# Editing a minibinder against a putative restriction endonuclease domain

The target, a putative restriction endonuclease domain-containing protein from Streptomycetaceae: MLSGALQETAPMNPEHFALLDEARRSLPDGFKVEISGDTIVMMVSPSGIHQRNLLLVRRQFDRYAPADLLPSENTDLVSPNVGKSRNPDLTYLPSEALETSANQVPSELAAVAVELVSPSNPENDWVGKVRDYPLMGIPLYLLVDARQKTVTLFSRPDGTRYHRREDVEFGETLRVPEPFDFDLVTSDLLPY

The starting design, a 63-residue minibinder: MSFEEFFEENSEFFREAFEAFEKLYDILSRKFGEELEQEVLGDEDEVTFRIRFSEEFMEKLRE

Co-folded model of the target and the binder:
Amino acid sequence: MLSGALQETAPMNPEHFALLDEARRSLPDGFKVEISGDTIVMMVSPSGIHQRNLLLVRRQFDRYAPADLLPSENTDLVSPNVGKSRNPDLTYLPSEALETSANQVPSELAAVAVELVSPSNPENDWVGKVRDYPLMGIPLYLLVDARQKTVTLFSRPDGTRYHRREDVEFGETLRVPEPFDFDLVTSDLLPY
Amino acid sequence: MSFEEFFEENSEFFREAFEAFEKLYDILSRKFGEELEQEVLGDEDEVTFRIRFSEEFMEKLRE
């Protein structure tokens, strides 16, 4: 029963991951490129809708985040052992992880990954990242879907998958656990 | 606004993104050649560029 899910996430050859990572770094700044096994994804949007929802979520997290966790909206969270590199819309990292000139941080240092669902590739957020983030050691995954008007929190990972999922509709509140420990308000989020 | 209208109104931005994606694909294709598949997907206010190794190639790597 384990084989199906684990086979879909099997590590890439380290030399191939390194080549993909090198190719990604040759691109101009401002383009986020993610790697998951056999797939490389670059998503781009010039619109402000994404940015506004991100701001509304970040303001709340900032009020309750412990002093030693700082937000980042552009950090590559890397897990070479499983062949994955993701750049969530928002994450919180120990302050010392952001005291480097490098834009790559070991993924297990992230306290949360927050994603706004990509309308052009929603399975990347709803399937790929739900699979990838627990493998990458990320304890909380918050997913905002402005098309479906839902906010979902995945939590309690065991290194292979999240064991807890909570869903709310826009207008309801969602409890975000430690280390943030607050009720996330969703009433001001903008739908598509 | 439809995606087509949004894309047209932001065409310079998307052209720059397409050029960056082509550069990425060119770098990878030198090593992997015909084993790569590419897609460009658009919806609402976003475009996704995607490169995948073929299923056949991935099966060979697992052996």

The site spans a target helix around H16–A23, a strand from T39 to V44, and loops bearing S45–S47 and S118–N121. The binder lays its first helix over the target's helix and strand, and pairs its own second strand with the latter, backbone to backbone. All structures and outcomes here are computed, not measured. Each candidate is made from the working design, the best so far, and compared with it.

## F13→Y/V47→S

F13→Y/V47→S is judged far worse in predicted binding and is set aside. Binder F13 had rested on target V44, S45 and P46, while V47 paired with the backbone of target V44. The candidate cannot be placed reliably. Serine favors strands less than valine, and tyrosine adds a polar hydroxyl, so either could be responsible.

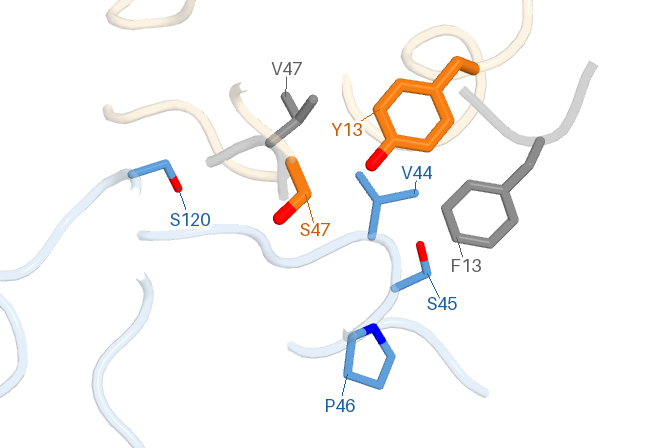
V47→S and F13→Y near target V44, S45 and P46, with old side chains gray, new ones orange and target residues blue. These views use one predicted model apiece and draw its polar contacts as dashes; the text follows the consensus of the predictions, so the two can differ.

## L28→V/R52→Q

Predicted binding by L28→V/R52→Q surpasses that of the working design, and both edits are carried forward. The shorter V28 keeps target L20 but lets go of A23. Q52 trades arginine's contact with target T39 for a hydrogen bond to the D38 backbone. Binder F21 and F49 also reach target M42 and V44, respectively, suggesting a snugger fit along the strand.

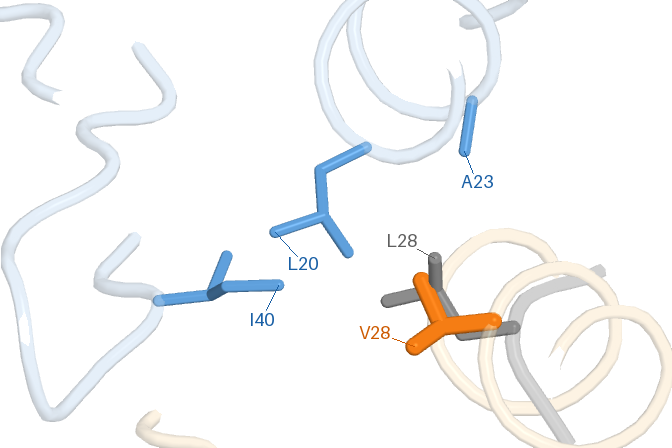
L28→V beside target L20, A23 and I40.

## E46→K/E63→T

With E46→K/E63→T, predicted binding stays about level, so the working design stands. Binder E46 had hydrogen-bonded to target S118 and S120. Lysine gives up those bonds but forms a salt bridge with target D89, perhaps an even trade. T63 keeps the bond to target N13, which comes from its backbone.

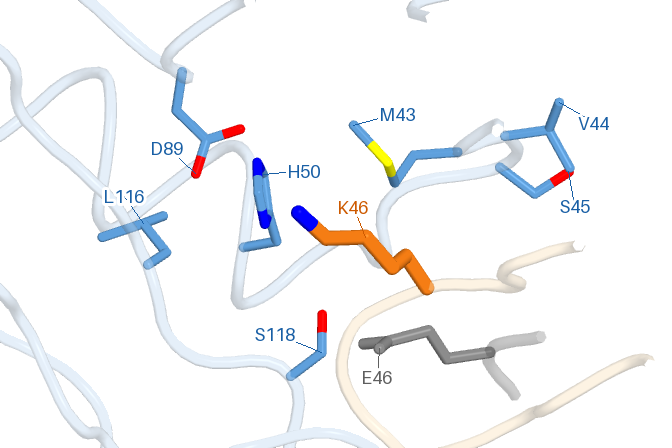
E46→K among target M43, S45, D89 and S118.

## K23→F/R62→E

The bottom line on K23→F/R62→E is much poorer predicted binding, and it is dropped. Binder K23 and R62 had hydrogen-bonded to the backbone of target S26 and A10, respectively. Neither new side chain can donate such a bond, which may be why no dependable binding mode emerges.

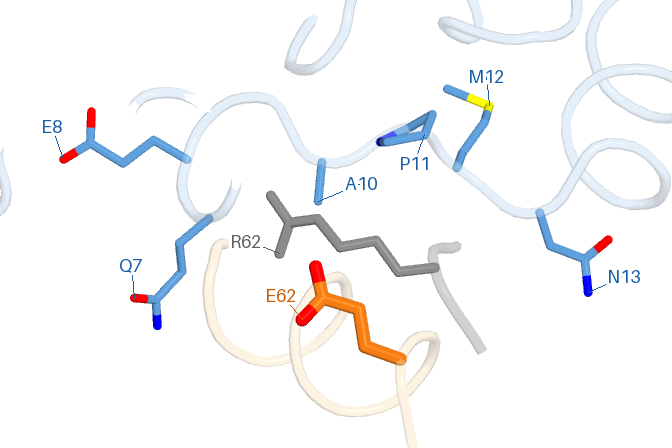
R62→E near target A10, P11 and M12, with the candidate laid onto the earlier design's pose.

## A17→L/F53→Y

Against the working design, A17→L/F53→Y is predicted to bind far worse and is not kept. Binder A17 had touched target V44, and F53 had nestled among target L20 and G37–I40. Both edits add bulk, so crowding is plausible, but the modelled complex is too uncertain to show it.

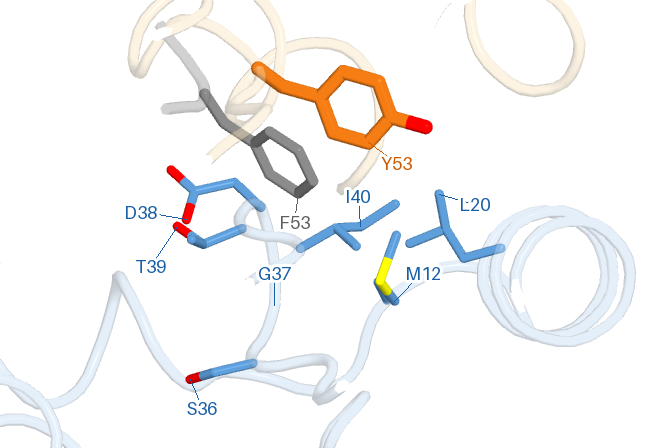
F53→Y beside target L20 and G37–I40.

## E46→D/R50→I

Computed binding by E46→D/R50→I trails that of the working design, which stays. D46 preserves the hydrogen bonds to target S118 and S120, though it no longer reaches M43 or P119. Binder R50 had lain across target T39 and V41 and hydrogen-bonded to N121, whereas isoleucine only grazes the area. That loss looks the likelier cause.

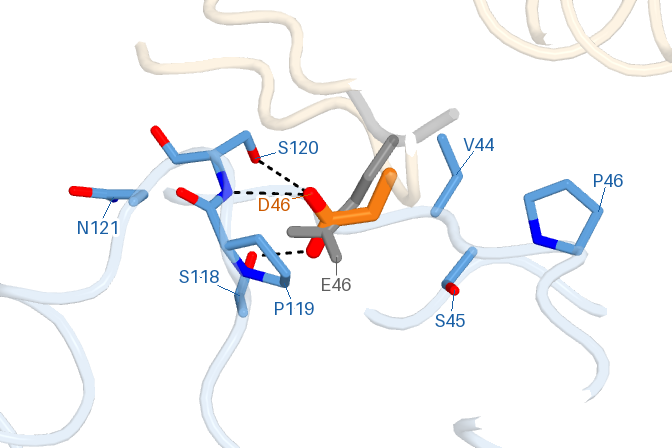
E46→D near target S45, S118 and S120.

## L24→G/E63→K

Expected binding falls sharply with L24→G/E63→K, and the pair is discarded. Binder L24 had filled a hydrophobic patch of target A23, L27 and V33, while E63 bonded to target N13 through its backbone. No trustworthy arrangement is found. Glycine is the stronger suspect, since it empties the patch and tends to destabilize helices.

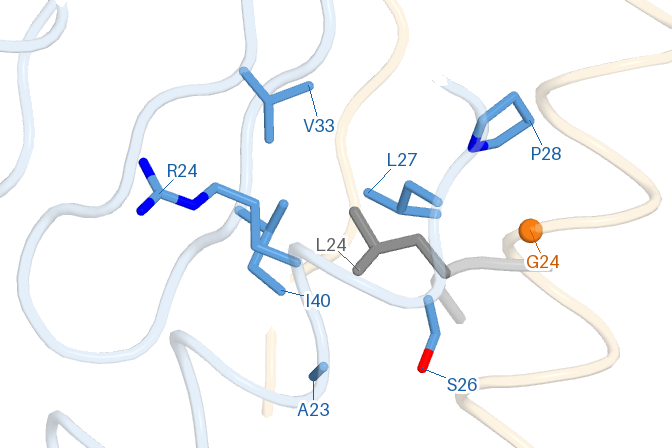
L24→G facing target A23, L27 and V33.

## A20→E/E46→D

For A20→E/E46→D, the prediction is improved binding, and this becomes the working design. Binder E20 keeps alanine's contacts with target L27 and F31 and extends to P28, presumably using its nonpolar stem. D46 again holds target S118 and S120. Its presence in both a gain and a loss suggests that the accompanying edits made the difference.

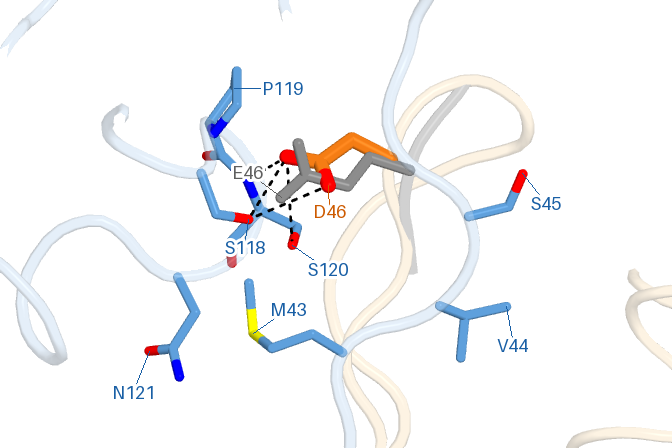
E46→D beside target S118, P119 and S120.

## D45→Y/R50→I

D45→Y/R50→I is judged far worse in modelled binding and goes no further. Binder D45 had only brushed target S45 and S47, and tyrosine finds no lasting contact. I50 again surrenders arginine's hold on target T39 and V41. Both candidates containing it fare worse, which points toward position 50 without isolating it.

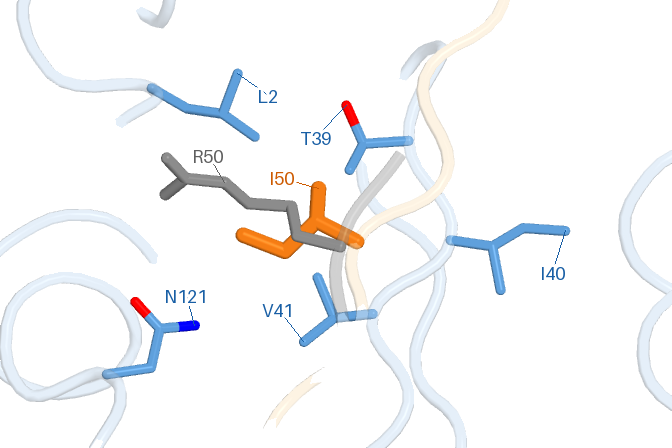
R50→I opposite target T39, V41 and N121.

## L24→M/L41→S

In predicted binding, L24→M/L41→S falls behind the working design and is left out. M24 retains target A23 and L27 and adds V33 and I40. S41 exchanges leucine's contact with target N121 for a hydrogen bond to the S120 backbone, while binder R62 loses its bond to target A10. The contacts do not clearly explain the decline.

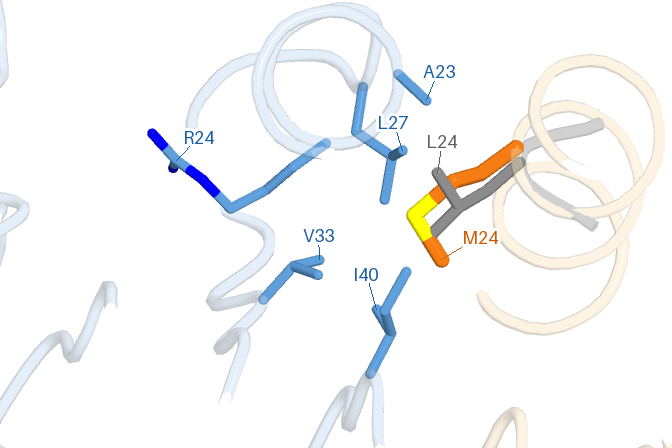
L24→M among target A23, L27, V33 and I40.

## V47→S/F53→K

With V47→S/F53→K, computed binding drops steeply, so neither edit is kept. Binder V47 and F53 had secured opposite ends of the strand pairing, at target V44 and D38, and the candidate has no credible placement. Serine may loosen the strand, and lysine brings a charge where a ring had met target L20 and I40.

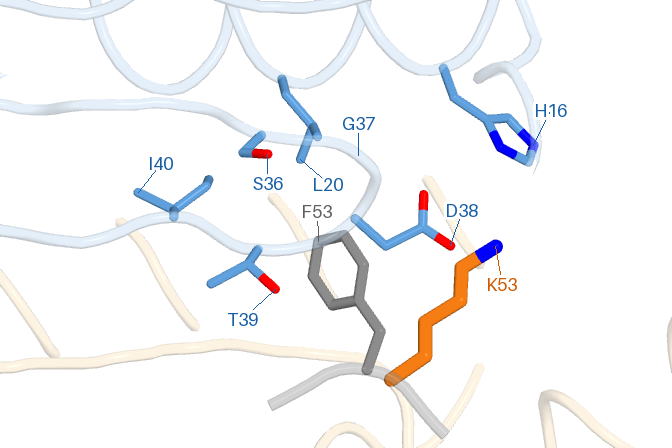
F53→K near target L20, D38 and I40.

## T48→S/L61→Y

The verdict on T48→S/L61→Y is much poorer predicted binding, leaving the working design unchanged. Binder T48 had touched target V41, M43 and N121 and hydrogen-bonded to S120. L61 had sat among target M12, H16 and L20. The new complex is unresolved: serine lacks threonine's methyl group, and tyrosine may overfill leucine's space.

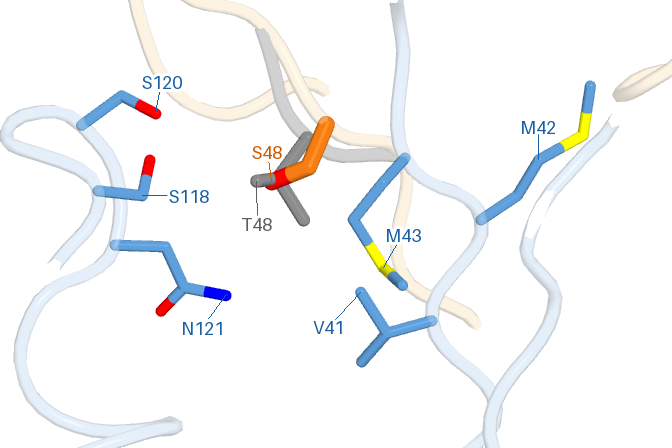
T48→S beside target V41, M43, S120 and N121.

## F32→V/F53→H

Compared with the working design, F32→V/F53→H is predicted to bind worse and is passed over. Binder F32 had covered target H16, L19 and L20, a surface valine scarcely reaches. H53 hydrogen-bonds to target D38 but loses the backbone pairing there and the contacts with L20 and I40. One polar bond probably cannot replace so much hydrophobic burial.

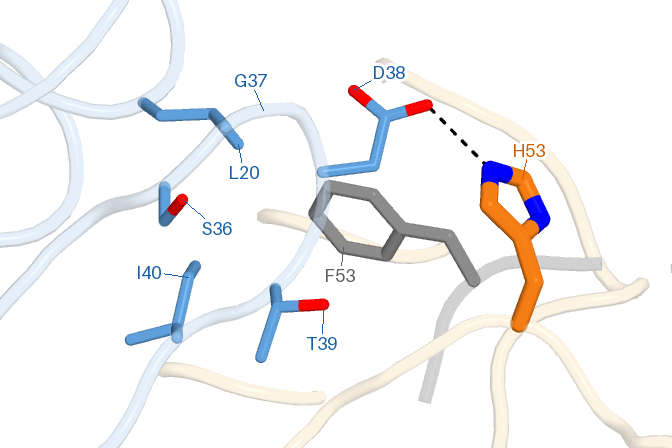
F53→H near target L20, D38 and I40.

## F14→K/F32→L

Modelled binding by F14→K/F32→L lags far behind the working design, which is retained. Lysine makes only glancing contact with target V44, where binder F14 had rested. L32 keeps target L20 but loses H16 and L19. Removing both rings likely weakens the helix's grip at each end.

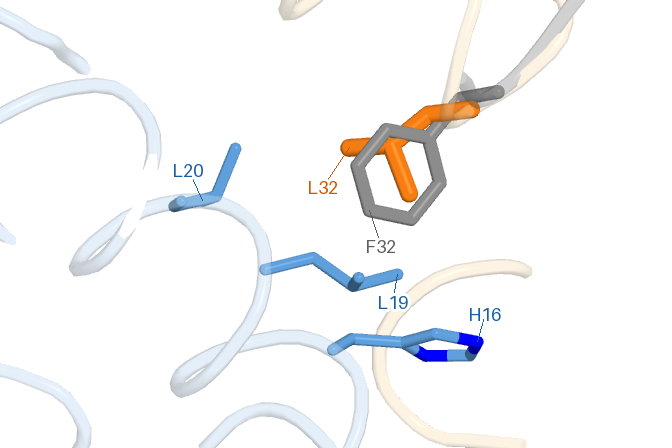
F32→L facing target H16, L19 and L20.

## F13→L/D43→S

Predicted binding goes up with F13→L/D43→S, and both edits join the working design. L13 stays on target V44 while releasing S45, and binder F6 and N10 now both meet target P46. Binder D43 had no persistent partner, whereas serine settles against target P119 and S120. Smaller side chains may let this end sit closer.

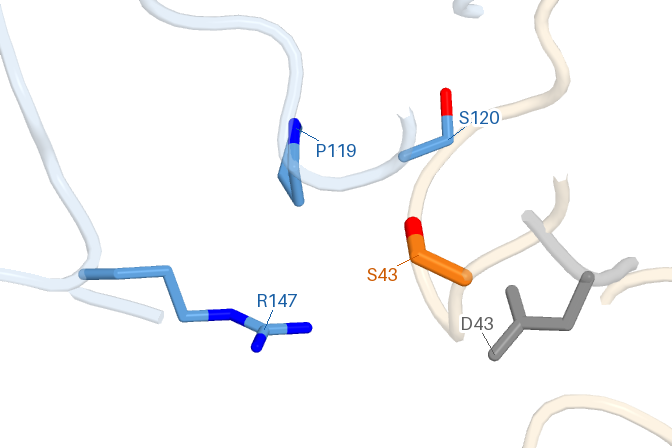
D43→S near target P119, S120 and R147.

## D45→Y/E63→Q

The bottom line on D45→Y/E63→Q is essentially unaffected predicted binding, so it is not adopted. In this working design, binder D45 forms a salt bridge with target R147 and touches Y192. Tyrosine loses the bridge but lies against target P119 and Y192, apparently compensating. Q63 keeps its backbone bond to target N13. This tolerance adds to the suspicion that R50→I caused the earlier loss.

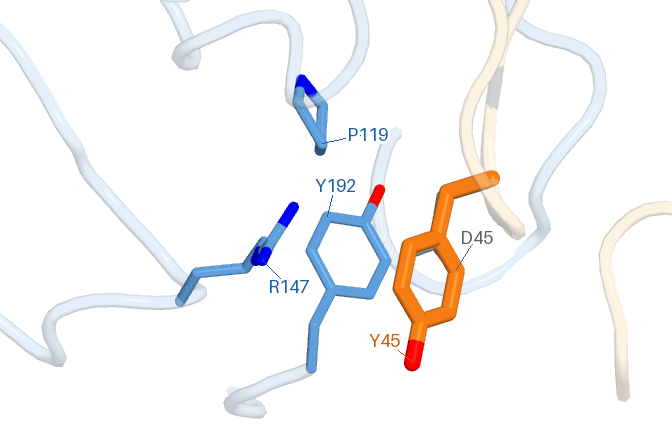
D45→Y among target P119, R147 and Y192.

## The final design

The best design overall carries F13→L/A20→E/L28→V/D43→S/E46→D/R52→Q. It is predicted to bind far better than the start, with a confidently modelled interface.

Its sequence: MSFEEFFEENSELFREAFEEFEKLYDIVSRKFGEELEQEVLGSEDDVTFRIQFSEEFMEKLRE

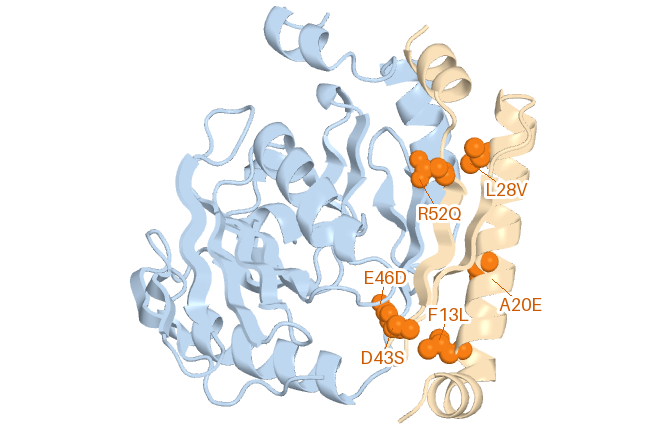
The final complex, with the target pale blue, the binder pale orange and side chains that differ from the start as orange spheres.

## What this target wants

Because edits came in pairs, preferences at single positions are inferences. The predictions favor a binder strand, V47–F53, paired with target D38–V44, keeping β-branched V47 and T48, a long R50 reaching target N121, and Q52 bonded to the target D38 backbone.

They also favor hydrophobic cover: binder F32, F53 and L61 around target L20, with the compact V28 alongside; leucine at 24 against target A23, L27 and V33; and L13 and F14 on target V44. Binder E20 fits beside target P28 and F31. At target S118–S120, small polar side chains such as S43 and D46 suit the loop, while binder positions 45 and 63 appear permissive.

The predictions argue against serine at binder 47 or 48, isoleucine at 50, glycine at 24, shrinking F32, and making F14 or F53 more polar. Extra bulk at 17 or 61 and removal of the charges on K23 and R62 also warrant caution.